Q: What is the target, and where does the binder sit? These are the starting sequences.

Target: MPELKSNYIGELRIEVTGSYLLGDAPLGRRRLDRLDRGRFKGPKVAAEIVTGGMDLLLGGSDGALRPDVRLILKLDDGETLLIQYRGVRHGPPEVMQRIAKGESVPPDAYYLRTALVFETASKQYDWMNRIVGVGVGRREPGAAVYEVFEVL

Binder: MTEREREKQELIARINRIIDAGDFVVNNAADALYLLREQYGQDLSPAELKRLQARLMRAQEARR

The two are predicted to dock like this:
Amino acid sequence: MPELKSNYIGELRIEVTGSYLLGDAPLGRRRLDRLDRGRFKGPKVAAEIVTGGMDLLLGGSDGALRPDVRLILKLDDGETLLIQYRGVRHGPPEVMQRIAKGESVPPDAYYLRTALVFETASKQYDWMNRIVGVGVGRREPGAAVYEVFEVL
Amino acid sequence: MTEREREKQELIARINRIIDAGDFVVNNAADALYLLREQYGQDLSPAELKRLQARLMRAQEARR
């Protein structure tokens, strides 16, 4: 049986800096989250999130939330990094109800996974242009945090 | 003040800054509560969330 091989890139911490709720629109329950602050830091990357990013978050009739994100970062070499990712967040209704009541919920009690692509003109980070990333995520108050891996 | 209480006060202060900047926009009070619960419900009580809901609605109404 084949196994997926990966390398760890770093931790992506994304602060929600604003939200605009469309509500129950025809395609689902839509929320637009501004993503203007945070960091992407680890053994293979150092970058700060800058203004202009957005999550076109969609709540489906199946109870899952589906992020659809554009994120703009400044790399430590001064170059710009674009991250685009989509994903799925879901969990058992009991777990989601505990979260809604303000109870602490372990990250392994729900599913938050993303697929990422990267774009930059940086020479130091040129390798990022030719990978697909996977994020293993958790929610923190007003933020999303992903451990990000490159698929080998 | 405990570290947990200080962290909660800092979180509430951050939420209030976003509210006061007009960067939370909702259609009604129910949507405001939904948003606040989804983003912050793990660390805030129902009473705190309800107070923030009311503040959000007042701030948004004042901008009309």

A: The target is the UPF0311 protein AMJ64_04090 from Pseudomonadota. The site includes its strand from E15 to L21, a cluster of arginines, and the loop at P141 and G142. The 64-residue minibinder pairs a loop with that strand, backbone to backbone, while two helices make the surrounding contacts. The structures are modeled, so every effect on binding is a prediction rather than a measurement.

Q: Should the binder mutant D31→E bind worse than the starting design?

A: Yes, it is predicted to bind worse, so the start remains the current lead. D31, in binder helix 2, rests against target L21 and forms a salt bridge with target R29. Glutamate keeps the charge, yet the mutant has no reliable pose. Its extra methylene may put the carboxylate out of position.

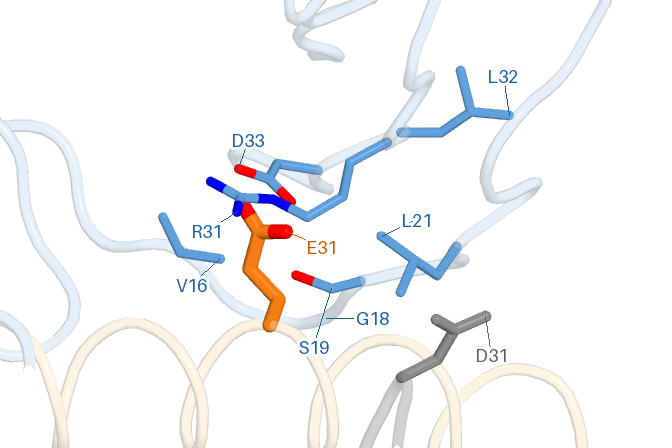
D31→E is overlaid on the earlier pose, with the old side chain gray, the new one orange, and target residues including S19, L21 and R31 blue. The close-ups each come from a single predicted structure, whose polar contacts are dashed; some don't hold up in repeat predictions, and the text doesn't count them.

Q: Any binding benefit from Y34→D?

A: Yes, a predicted benefit, and this becomes the current lead. In helix 2, Y34 only grazes target L21, R29 and R31. Aspartate makes no lasting contact, though binder Q42 gains a backbone hydrogen bond with target G102. A small acid may suit this positively charged neighborhood better than a bulky ring.

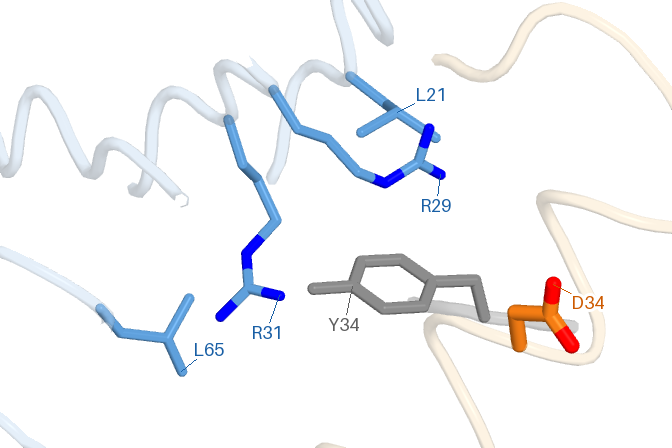
Y34→D is shown with target L21, R29, R31 and L65.

Q: What happens to binding with R14→M + R17→M?

A: Predicted binding decreases sharply. In helix 1, R14 forms a salt bridge with target E15 and a hydrogen bond to the backbone of target P141, despite lying near the like-charged target R13. Binder R17 has no consistent partner. Methionine cannot replace those polar contacts, which may be why the mutant cannot be placed confidently, but the two effects are not separated.

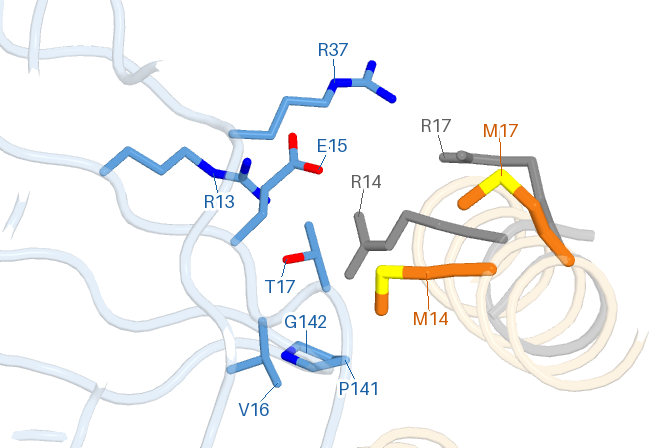
R14→M + R17→M is overlaid on the earlier pose near target R13, E15 and P141.

Q: Is binding better after D31→M + D43→R, or not?

A: Not better: it is predicted to be far worse, with no dependable pose. Methionine removes the charge that pairs with target R29, while arginine reverses the charge of a helix 2 residue lying against target P141. Either could contribute.

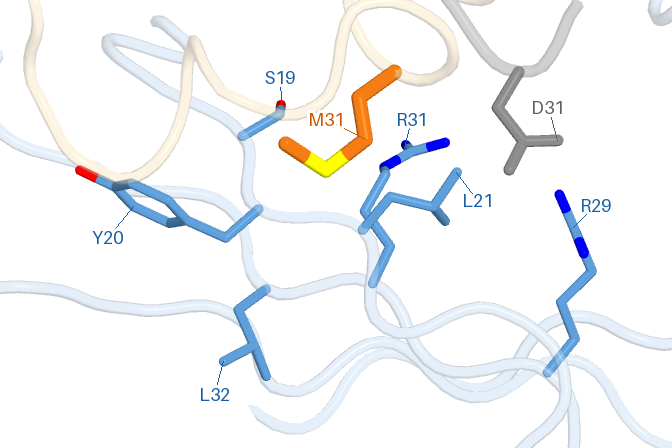
D31→M is overlaid on the earlier pose near target L21, R29 and R31.

Q: Verdict on L11→M + I18→M + F24→L?

A: Beneficial in the prediction, and all three join the current lead. In helix 1, M11 settles against target P141, which L11 only brushes, and M18 keeps the contact with target T17. In the loop, L24 covers target G18 and S19 as phenylalanine does. Binder V26 and L35 also gain contact with target L21. More adaptable nonpolar side chains may seat the binder better, though no single mutation can take the credit.

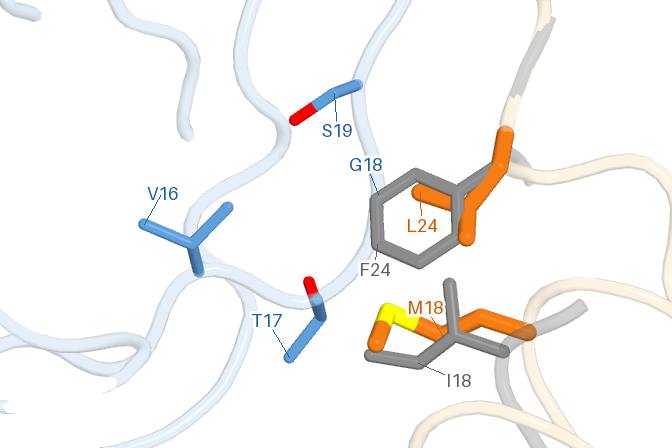
I18→M + F24→L is shown with target V16, T17, G18 and S19.

Q: Does the binder attach better after L24→N?

A: No, it is expected to attach far less well. Asparagine is close to leucine in size but polar, and the mutant finds no convincing position. The patch at target G18 and S19 appears to need nonpolar cover.

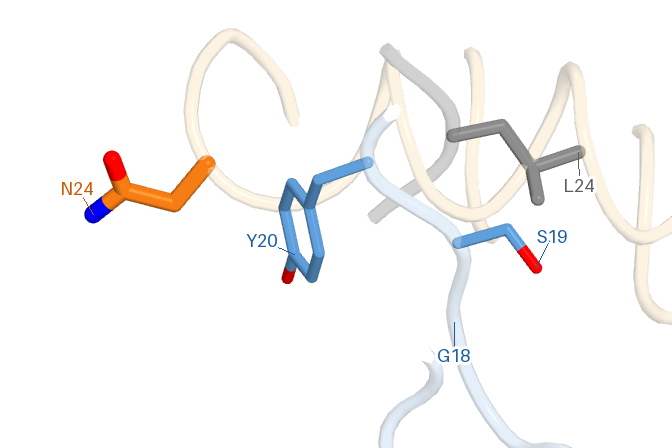
L24→N is overlaid on the earlier pose beside target G18, S19 and Y20.

Q: Should L24→Y + V25→F bind worse than the current lead?

A: Yes, far worse by prediction. F25 retains valine's backbone hydrogen bonds to target S19 and L21 and its contact with target Y20. Y24, however, touches target S19 without covering G18. Binder D23 loses its hydrogen bond to target Y20, and binder V26 and L35 come off target L21. The adjacent rings may be too bulky for the loop to sit snugly.

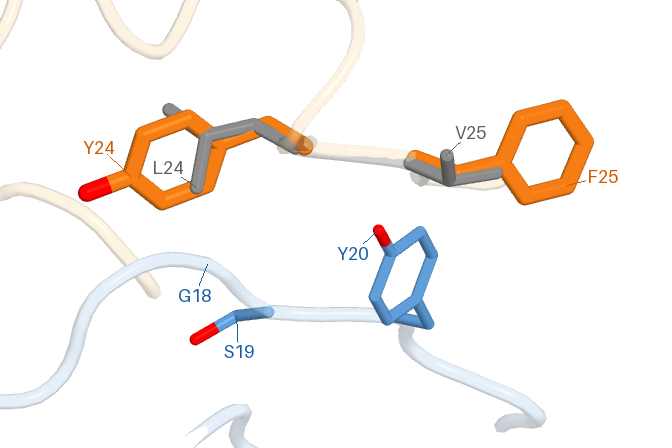
L24→Y + V25→F is shown with target G18, S19 and Y20.

Q: Any benefit from M18→I + E38→D?

A: None, it is a large predicted liability. E38, in helix 2, forms salt bridges with target R31, R89 and R139 and lies against target I99 and A100. The shorter aspartate keeps only the R31 and R89 bridges, while I18 merely skims target T17. Binder Q39 gains contacts, but binder L24, L35 and R37 lose some. Reduced reach at position 38 is a plausible cause, though it is not isolated.

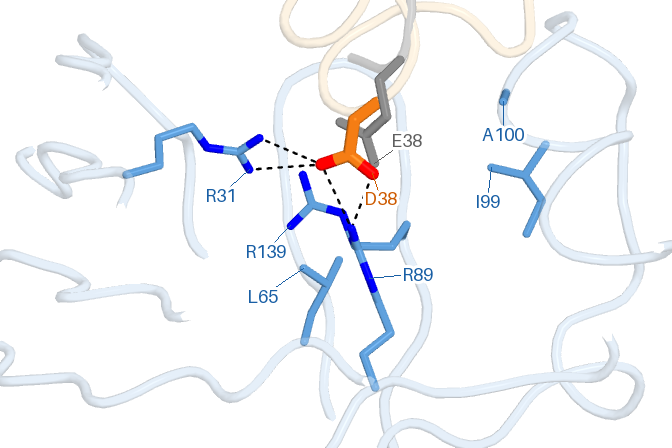
E38→D is shown with target R31, R89, I99, A100 and R139.

Q: What happens with G22→Q + Q39→S + G41→S?

A: Computed binding drops steeply, and no trustworthy pose emerges. Binder G22 and G41 lightly touch target Y20 and G102, respectively, and binder Q39 shares a backbone hydrogen bond with target G142. Serine could keep that bond, so the contacts do not explain the drop. The glycines might allow backbone shapes that other residues resist.

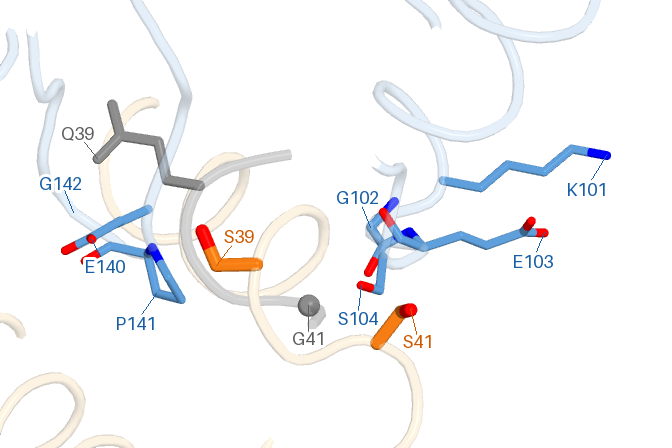
Q39→S + G41→S is overlaid on the earlier pose near target G102, P141 and G142.

Q: Is binding better after R14→V + L35→F + E38→D?

A: No, it is modeled as much worse, with an uncertain pose. Valine removes a positive charge near target R37, which might help alone. But phenylalanine could crowd the spot where leucine meets target S19, L21 and R31, and aspartate shortens the reach into the target's arginine cluster.

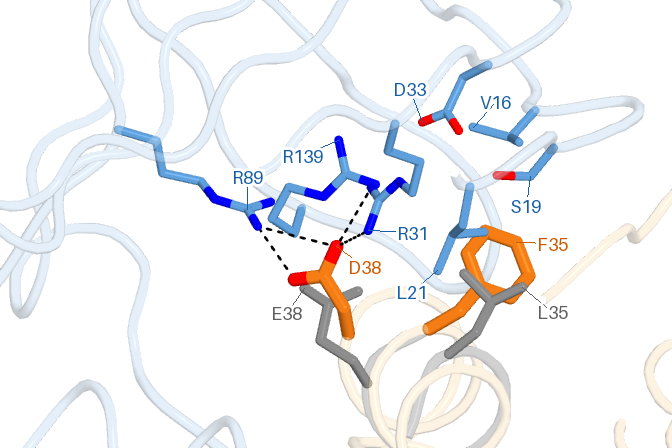
L35→F + E38→D is shown with target S19, L21, R31, R89 and R139.

Q: Verdict on M18→N + L24→Y + E38→D?

A: Strongly detrimental, as predicted, and the binder's placement is unresolved. The mutations put a polar amide at the contact with target T17, a larger ring by target G18 and S19, and a shorter acid by the arginines. Any of them could matter.

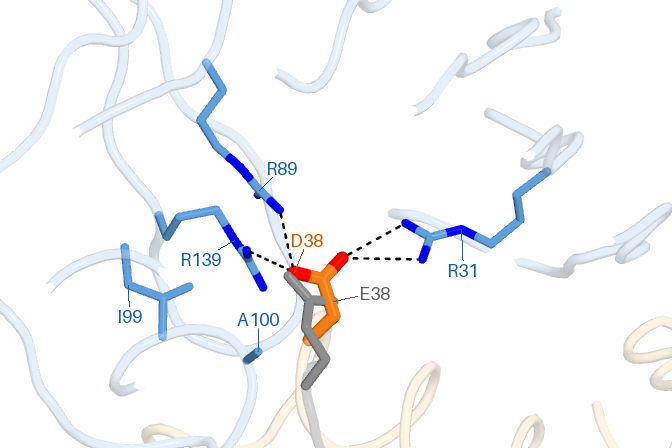
E38→D is shown among target R31, R89, I99, A100 and R139.

Q: Does the binder attach better after D31→L?

A: No, it is predicted to attach far less well and lacks a reliable pose. Leucine branches like aspartate and could still touch target L21, but it cannot form a salt bridge with target R29. This single mutation suggests that the charge matters.

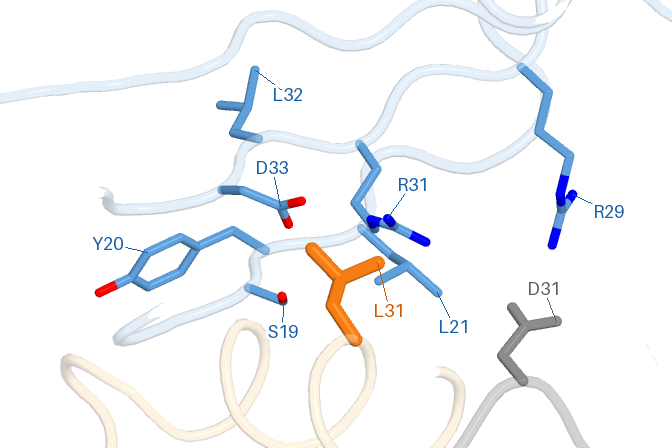
D31→L is overlaid on the earlier pose near target L21, R29 and R31.

Q: Should D31→I + Q39→R bind worse than the current lead?

A: Yes, it is expected to bind much worse, with no clear pose. Isoleucine also gives up the bridge to target R29. Arginine could retain the backbone bond to target G142, but it brings a positive charge near target R139, which may add a penalty.

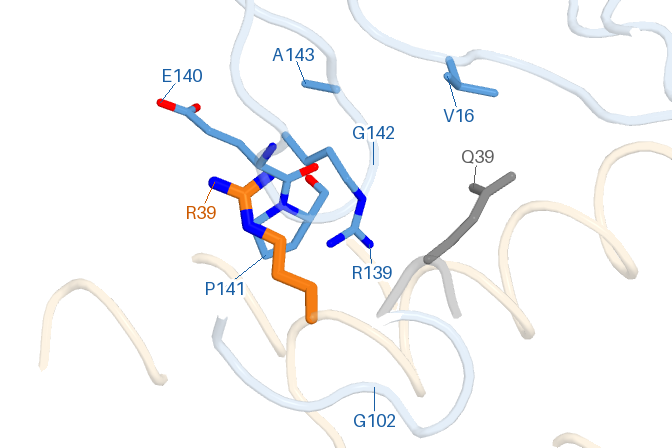
Q39→R is overlaid on the earlier pose near target V16, R139 and G142.

Q: Any benefit from E38→P + Y40→M?

A: None, the predicted loss is large. Proline gives up all of glutamate's salt bridges, making only a backbone hydrogen bond with target G142, and it may distort helix 2. Y40 lies against target P141 and G142, whereas M40 just grazes target G102 and P141. Binder D34 gains a bridge to target R29, but binder M11, D23 and L24 lose contacts, and binder D43 nears the like-charged target E103.

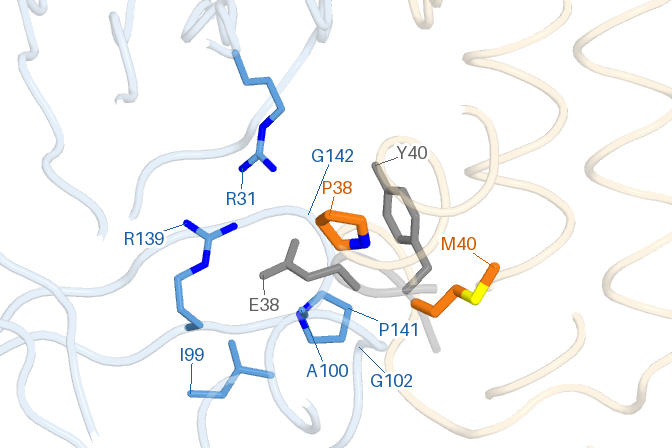
E38→P + Y40→M is shown with target R31, R139, P141 and G142.

Q: What happens to binding with L24→A?

A: It falls sharply in the prediction, leaving no dependable pose. Alanine is nonpolar but probably too small to cover target G18 and S19 as leucine does, so size appears to matter here too.

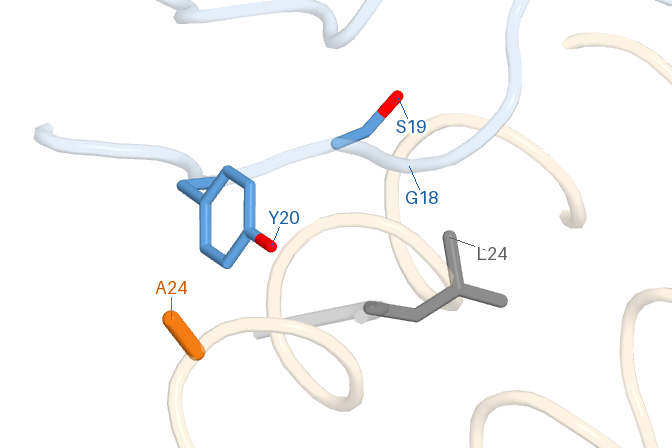
L24→A is overlaid on the earlier pose beside target G18, S19 and Y20.

Q: Is binding better after R14→D + D43→L, or not?

A: Better, by prediction, and both join the current lead. Binder R14 sits near the like-charged target R37, whereas D14 forms a salt bridge with it, although target E15 is now a like-charged neighbor. L43 keeps the contact with target P141, while binder Y40 loses its own. The new charge pair may help, as may a nonpolar side chain against the proline ring, but neither is tested alone.

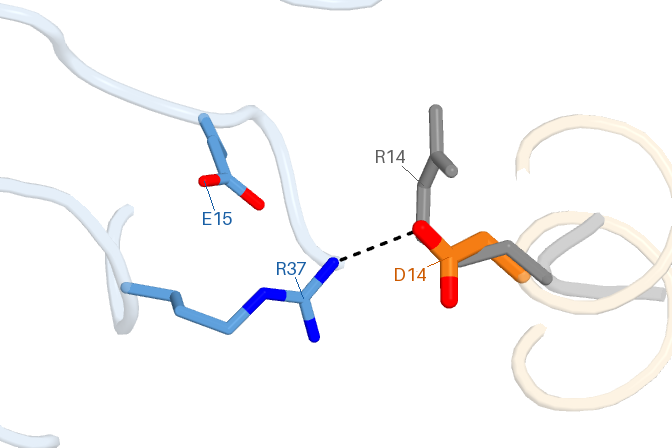
R14→D is shown with target E15 and R37.

Q: Which design ranks best overall?

A: The one carrying L11→M + R14→D + I18→M + F24→L + Y34→D + D43→L. It is predicted to bind far better than the start, with a confidently modeled interface.

Its sequence is: MTEREREKQEMIADINRMIDAGDLVVNNAADALDLLREQYGQLLSPAELKRLQARLMRAQEARR

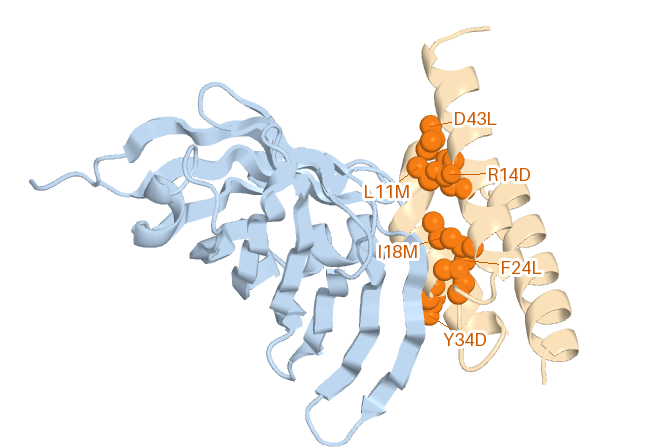
The final complex shows the target in pale blue and the binder in pale orange, with side chains that differ from the start as orange spheres.

Q: What does this target want from a binder?

A: The predictions favor a loop whose D23 and V25 pair through their backbones with the target strand at S19 and L21. Binder position 24 does best with a medium-sized nonpolar side chain, leucine. In helix 2, they favor acids of particular lengths: aspartate at 31 for target R29 and, on evidence from combined mutations, glutamate at 38 for target R31, R89 and R139. Aspartate also beats tyrosine at binder position 34.

Methionines at binder positions 11 and 18 and leucine at 43 supply nonpolar contact with target P141 and T17, and binder D14 pairs with target R37, though these are favored only in combinations. The predictions argue against lengthening or neutralizing binder D31 and against a tiny or polar residue at 24. Less directly, they disfavor aromatic rings at both 24 and 25, and aspartate or proline at 38.